The surface covered by this antibody Fv is a patch of short helix and loops on a bacterial histidine triad nucleotide-binding protein. It presents isoleucines, a proline and a valine, interspersed with polar and charged side chains. All structures and binding effects here are computed, and none has been tested at the bench.

Target sequence: MPSIFSKIIAGEIPSKKVYSDELVTAFWDINPQRAVHILIVPNKEIRTVSEVTAEDELMLGRMFTAARRIAEDLGIAQSGYRLIVNCGEHGGQEVPHVHMHLLGGESVGPMLKRKSAE

Starting Fv: VH: QVQLQESGPGLVKPSQTLSLTCSFSGFEDLSYYFTHGWIRQPSGKGLEWLAYIDYEGDTDYNPSLKSRLTISKDTSKNQVSLKITSVTAADTAVYFCARVLSGIIIYWGQGTLVTVSS VL: DIQMTQSTSSLSASVGDRVTITCRASQRIDDDLAWYQQKPGKAVKLLIYYADDLLSGVPSRFSGSGSGTDYTLTISSLQQEDFATYFCQQFEPDDWTFGQGTKLEIK

This is the structural model for those sequences.
């Protein structure tokens, strides 16, 4: 079952794209959590990080070099940004297609919230 | 294939409530990101947004009609419904359901004609 | 709300012609504009989104352009199957409105 990201990559579902090459595609999240919130996805549909193999390494590396270029193009390279990849239910992965969040344009906050004291 | 099918009464008497249902079928992943809504087109006239409901259940209504409109969804049945109270001849139109991403209508239903007549 | 105006309600052209349909917004809309094709007896189809992005499967003779308040849909070489009504829609947050449509008739 093709993911929504595979349909976006194929042009079957609209997106606001910021980067595309033979290995990866990047576009704005429709519900941005920060001033900059980009999704960077491999064009190959891999459901979770647990399913990647050594043959995927060039593609996975391209996601990071794309992130660098996008951060420069959007003017957040100096201020900084966070890259997040979620895997599985406890990791908070919502789409069964490997993707990396690029968050910035404002402070992203602590890496994890402390558990609440009762 | 994503498919949208409107279901409605065809003929409604003035002052009654018009009830419409849209049934959706297709890939389950698409439902997590889509807004669903209703558009109408009176004979020989333009298109008018009526209401939409997002995947979290938040609703928005055409301000000129808001007091008469109720949109709801039943995720277990993959259905979105619209009610229009106190109908008049001015509510005679073809009614389309729509599947929407960020305001862009990706998929339209075939449309169902509703006539308001004594 | 933002009003969308298609100044031409009907347009006649011949197969092979270049056709341009215009759409004007009452205020700036930052390219949040889509074009749709409506044929009698057929479901309405999305053609173009974000002013100039062509949906996959739409023939390359269709294109969009414009910015700010003024937008156009162009058909570079009109085909028999392009006889339809075309309308624009802006989708700024919380304010979605349609143009009134332009009916393209083949001579």

Numbering is sequential along each chain. Antibody residues are marked heavy or light, and unmarked residues belong to the target. At the outset, heavy Ile104, heavy Ile106, light Tyr49 and light Leu55 surround Pro14, while CDR-H1 reaches Ile4, Ile30 and Val95. Each step is compared with the baseline, the best design so far.

Step 1 combines heavy Leu30Phe and heavy Ile106Asp, replacing residues that touch Ile4 and Pro14, respectively. The design is predicted to bind more tightly and becomes the baseline. The phenylalanine has no steady partner, and the aspartate stays against Pro14. Heavy Glu28 gains a salt bridge to Lys7 and heavy Leu101 reaches Pro14, while heavy Tyr55 loses its hydrogen bond to Asn31. The benefit may be indirect, and neither substitution can be credited alone.

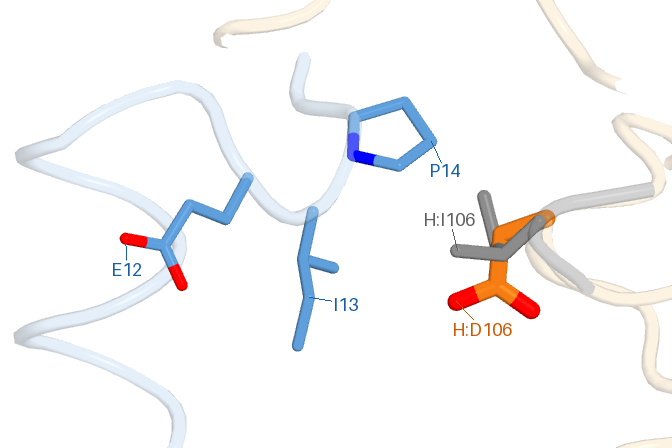
Heavy Ile106Asp beside Glu12, Ile13 and Pro14, with the old side chain gray, the new one orange and target residues blue. Throughout, dashed lines are the polar contacts of just the one model drawn; the discussion ignores those that don't recur across predictions.

Step 2 changes two neighbors of Pro14 through heavy Ile104Val and heavy Asp106Arg. The modelled interface deteriorates, so the baseline stands. Both still touch Pro14, and the arginine hydrogen bonds to the Glu12 backbone, but the Lys7 salt bridge disappears. The shorter valine may pack less fully, or the arginine may be awkward to accommodate.

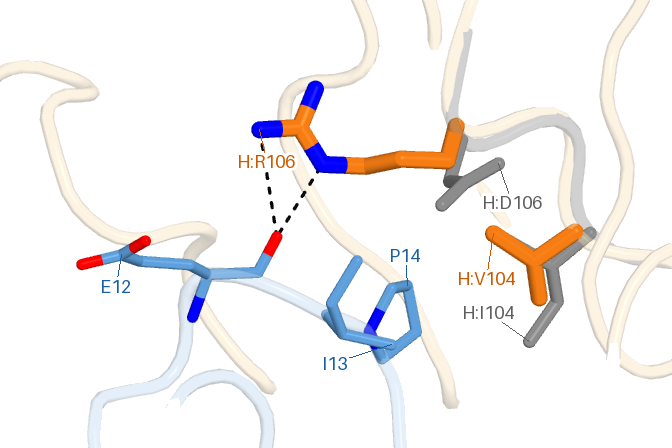
Heavy Asp106Arg and heavy Ile104Val with target Glu12, Ile13 and Pro14.

Step 3, heavy Asp106Leu, replaces only the aspartate against Pro14. It is predicted to be tolerated, without gain, and is not kept. Leucine touches both Ile13 and Pro14, while heavy Phe34 leaves Ile4 and heavy Tyr55 leaves Asn31. A negative charge here is apparently dispensable.

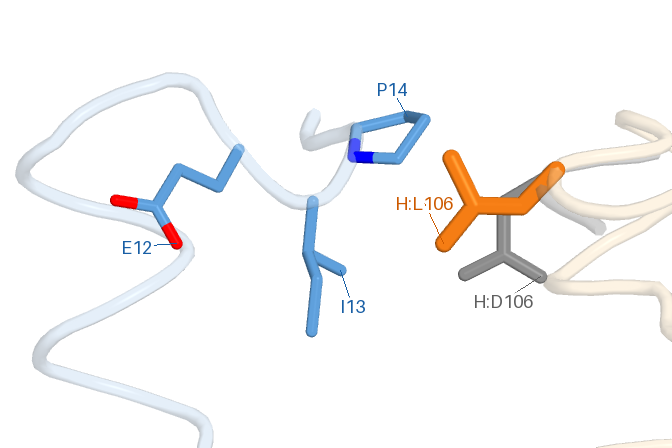
Heavy Asp106Leu with target Glu12, Ile13 and Pro14.

Step 4 pairs heavy Tyr33Lys with light Tyr49His. The first tyrosine currently has no stable contact, and the second lies on Pro14. Predicted binding is about the same, and neither is retained. Lysine grazes Ile30, Asn31 and Glu94, while histidine keeps a ring on Pro14. The antibody shifts, bringing heavy Tyr32 onto Ile4 and Ile30 but breaking the Lys7 salt bridge, so gains and losses may cancel.

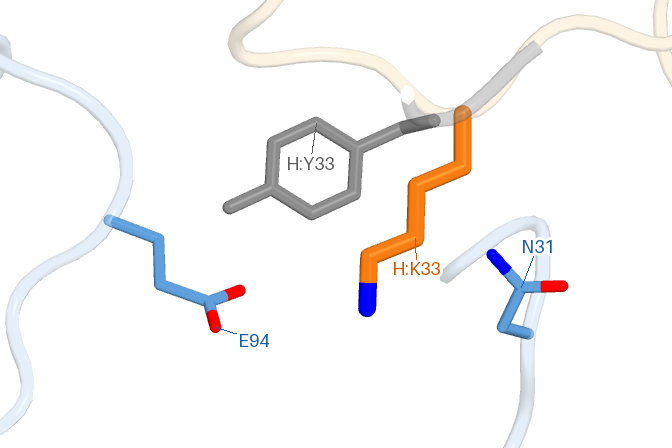
Heavy Tyr33Lys with target Asn31 and Glu94.

Step 5 is light Leu55Ile, at another contact with Pro14. The substitution is predicted to be harmless, leaving the baseline in place. Isoleucine spreads across Glu12, Ile13 and Pro14, but loss of the Lys7 salt bridge may offset this broader packing.

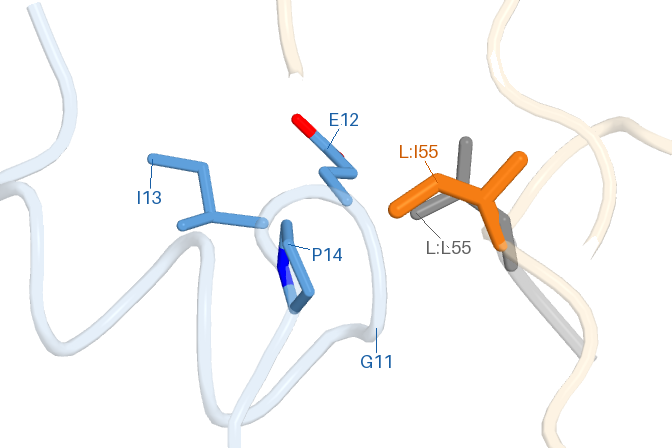
Light Leu55Ile with target Gly11 through Pro14.

In step 6, light Ser56Leu replaces a serine that rests against Gly11 and Glu12 and shares a backbone-to-backbone hydrogen bond with Gly11. The modelled interface holds steady, and serine stays. Leucine makes the same contacts, probably because a main-chain bond depends little on the side chain.

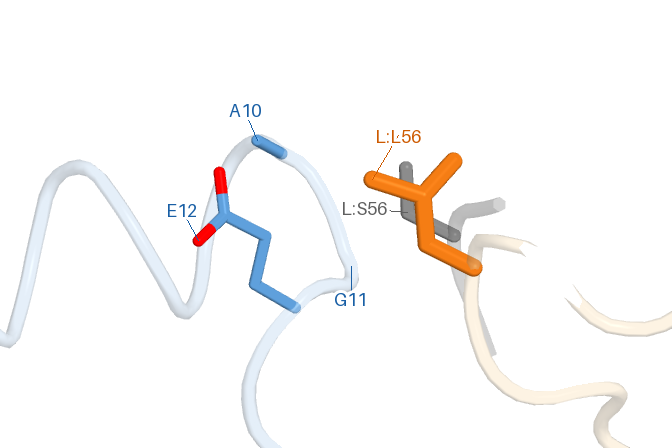
Light Ser56Leu with target Ala10, Gly11 and Glu12.

Step 7, heavy Arg99Lys, alters a CDR-H3 residue that only brushes Ile13. The variant is expected to be a weaker binder and is set aside. It cannot be placed reliably on the target, so contacts offer no explanation. Lysine preserves the charge, which suggests that arginine's shape or hydrogen bonding may support the loop.

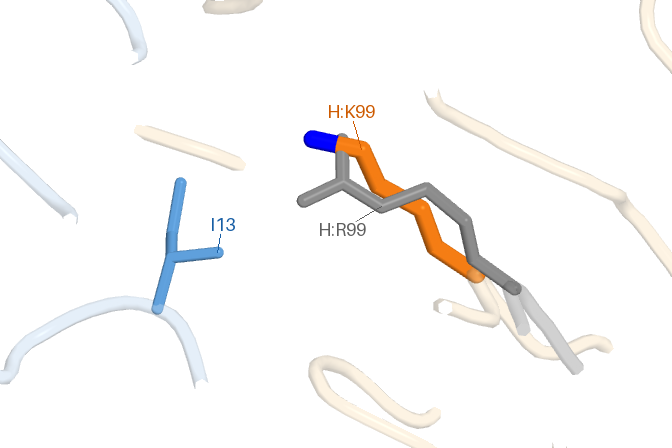
Heavy Arg99Lys with target Ile13.

Step 8 introduces heavy Ile104Met and heavy Asp106Asn, both at contacts with Pro14. The pair is predicted to be damaging and is dropped. Both new residues still meet Pro14, and heavy Phe34 gains Ile13, so the contacts do not explain the decline. Together with step 2, this hints that isoleucine's shape suits heavy position 104, although it is never changed alone.

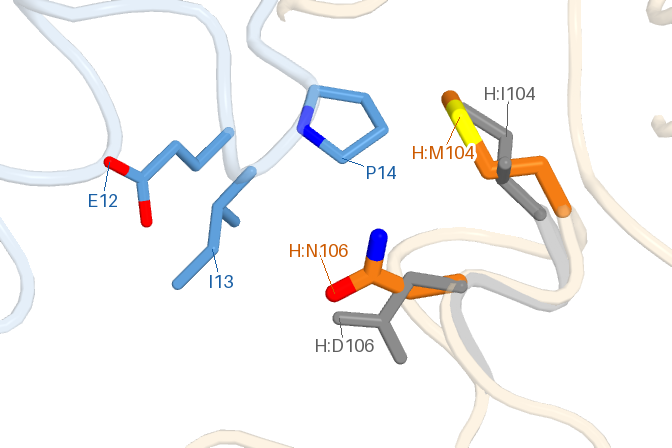
Heavy Asp106Asn and heavy Ile104Met with target Glu12, Ile13 and Pro14.

Step 9 joins heavy Glu28Pro with heavy Ser102Gln. The glutamate pairs with Lys7, and the serine scarcely reaches Ile30. The predicted effect is neutral, and the baseline remains. Proline has no lasting contact, whereas glutamine lies against Ile30 and hydrogen bonds to its backbone, perhaps compensating for the missing salt bridge.

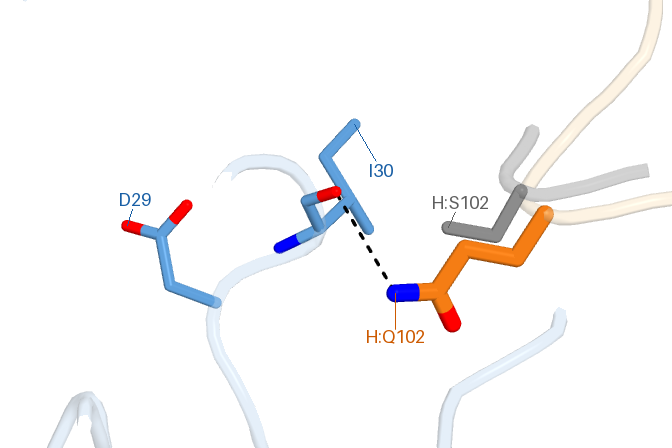
Heavy Ser102Gln with target Asp29 and Ile30.

Step 10 is heavy Tyr32Trp, at a CDR-H1 tyrosine without a steady partner. The modelled interface improves, and tryptophan is carried forward. Its larger ring reaches Val95, while heavy Phe30 meets Lys7 and heavy Phe34 meets Ile13. This added packing plausibly outweighs losing the Lys7 salt bridge and the contact between heavy Tyr55 and Asn31.

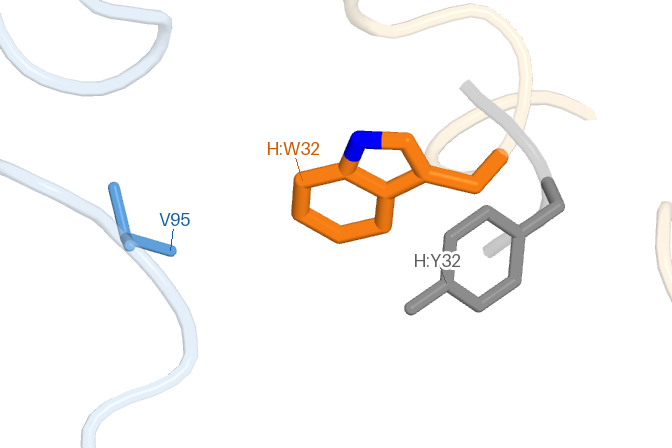
Heavy Tyr32Trp with target Val95.

Step 11 combines heavy Tyr33Glu and light Leu55Ile. The tyrosine now lies against Ile4, Ile8 and Ile30, and the leucine against Pro14. This design is predicted to bind more weakly and is not kept. Glutamate makes a backbone hydrogen bond to Asn31 but sits near Glu94, while isoleucine touches Ile13 and Pro14. The antibody shifts, moving heavy Trp32 from Val95 to Ile4, Phe5 and Ile8. Since the light substitution is neutral in step 5, charge repulsion and lost aromatic packing are the likelier causes.

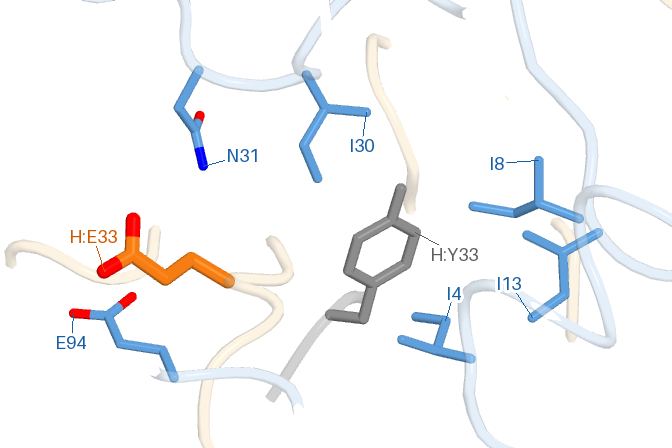
Heavy Tyr33Glu with target Ile4, Ile8, Ile13, Ile30, Asn31 and Glu94.

Step 12, heavy Leu101Tyr, replaces a CDR-H3 leucine touching Pro14 and Ile30. It is predicted to be very harmful and is discarded. Tyrosine keeps both contacts and adds Ser15, but heavy Trp32 loses Val95, and heavy Tyr33 loses Ile4 and Ile8. The bulky ring may lever CDR-H1 away from its hydrophobic partners.

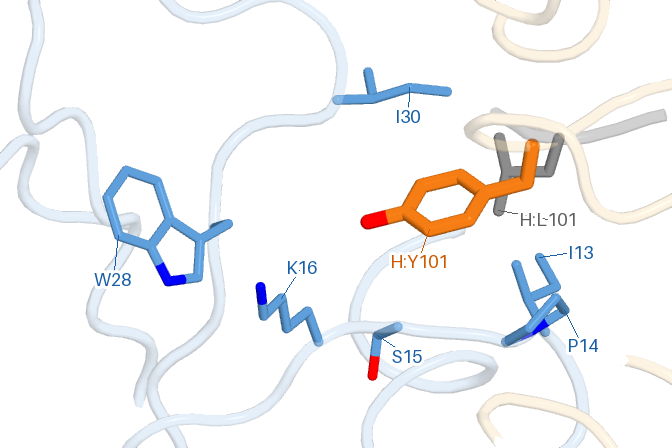
Heavy Leu101Tyr with target Ile13 through Lys16, Trp28 and Ile30.

Step 13 makes heavy Leu101Val and heavy Ser102Leu, changing that same leucine and the serine that skims Ile30. The result is expected to be a stronger binder and becomes the baseline. Valine settles on Ile13, while the new leucine covers Ser15 and Ile30. Moving hydrophobic bulk one position along the loop may fit this surface better, though the two contributions cannot be separated.

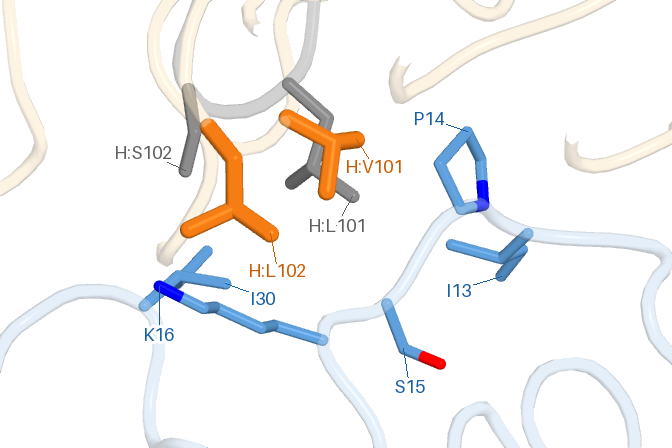
Heavy Leu101Val and heavy Ser102Leu with target Ile13 through Lys16 and Ile30.

Step 14 pairs heavy Glu28Ser with heavy Leu102Glu. In this baseline the glutamate touches Ile4 and again forms a salt bridge with Lys7, and the leucine covers Ser15 and Ile30. The modelled interface deteriorates, and both substitutions are dropped. Serine holds no contact, and the new glutamate keeps only Ile30. Losing the salt bridge and placing a charge against a hydrophobic residue could both contribute.

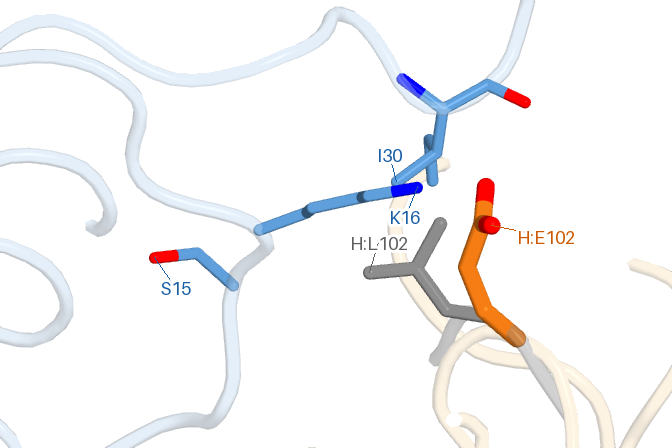
Heavy Leu102Glu with target Ser15, Lys16 and Ile30.

Step 15, heavy Asp60Lys, reverses a CDR-H2 charge that has no steady target contact. It is predicted to be tolerated but is not adopted. Lysine likewise finds no partner, although heavy Asp29 now touches Pro96. The position probably lies too far away to matter.

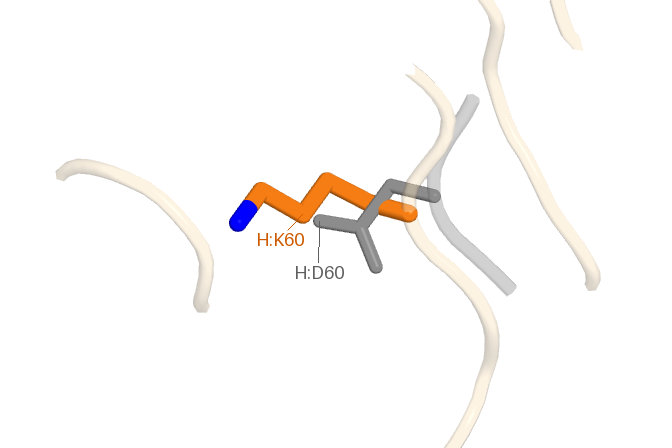
Heavy Asp60Lys, with no target residue near enough to draw.

Step 16 combines heavy Phe30Asn and heavy Arg99Asn. The phenylalanine now rests on Ile4 and Val95, and the arginine just reaches Ile13. The variant is predicted to bind more weakly, so the baseline stands. Neither asparagine maintains a contact. Lost hydrophobic packing is a plausible cause, and step 7 suggests that removing the arginine also costs something.

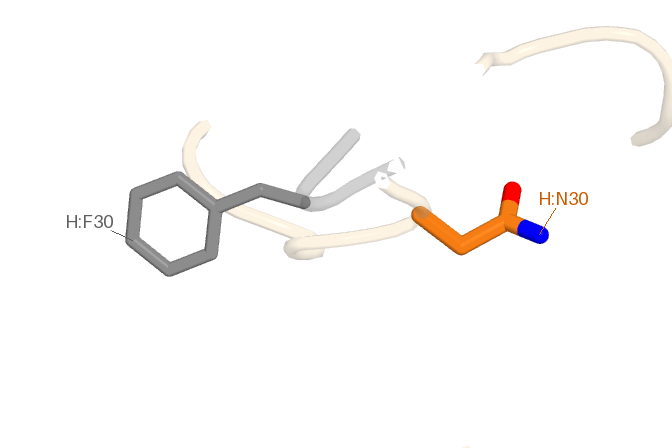
Heavy Phe30Asn, with the old binder overlaid on the new pose and no target residue near enough to draw.

The best design is therefore that of step 13, carrying heavy Leu30Phe, Tyr32Trp, Leu101Val, Ser102Leu and Ile106Asp, with the light chain unchanged. It is predicted to bind far more tightly than the starting Fv.

Final Fv: VH: QVQLQESGPGLVKPSQTLSLTCSFSGFEDFSWYFTHGWIRQPSGKGLEWLAYIDYEGDTDYNPSLKSRLTISKDTSKNQVSLKITSVTAADTAVYFCARVVLGIIDYWGQGTLVTVSS VL: DIQMTQSTSSLSASVGDRVTITCRASQRIDDDLAWYQQKPGKAVKLLIYYADDLLSGVPSRFSGSGSGTDYTLTISSLQQEDFATYFCQQFEPDDWTFGQGTKLEIK

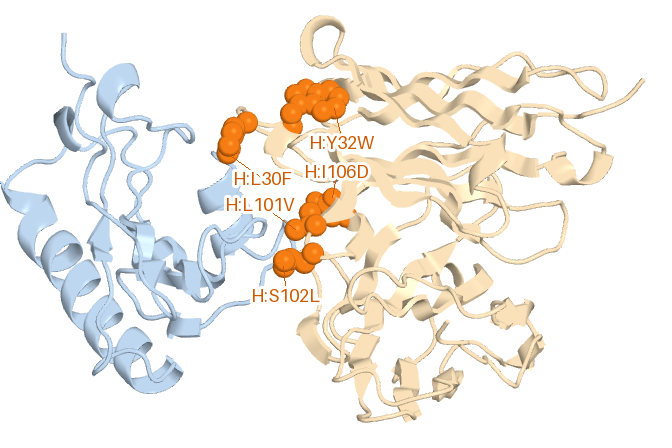
The final complex, with the target pale blue, the binder pale orange and side chains that differ from the start as orange spheres.

The predictions favor a binder that covers two largely hydrophobic areas. Around Pro14, they favor keeping heavy Ile104, with a ring at light 49 and a branched aliphatic residue at light 55, while heavy 106 accepts aspartate or leucine. Nearby, light Tyr50 meets Lys16 and the backbone of light 56 bonds to Gly11. Across Ile4, Ile30 and Val95, they favor an aromatic CDR-H1 with heavy Phe30, Tyr33 and Phe34. Heavy Trp32 is predicted to help when introduced, though it is not among the final contacts. In CDR-H3, the preferred pairing is a compact valine at heavy 101 against Ile13 and a leucine at heavy 102 against Ser15 and Ile30. The salt bridge from heavy Glu28 to Lys7 appears exchangeable for other contacts.

The predictions argue against a large ring at heavy 101 and against replacing heavy Arg99, despite its slight contact. With less certainty, because the substitutions come in pairs, they also disfavor acidic residues at heavy 33 and 102, a small polar residue at heavy 30, and changing heavy 104 and 106 together.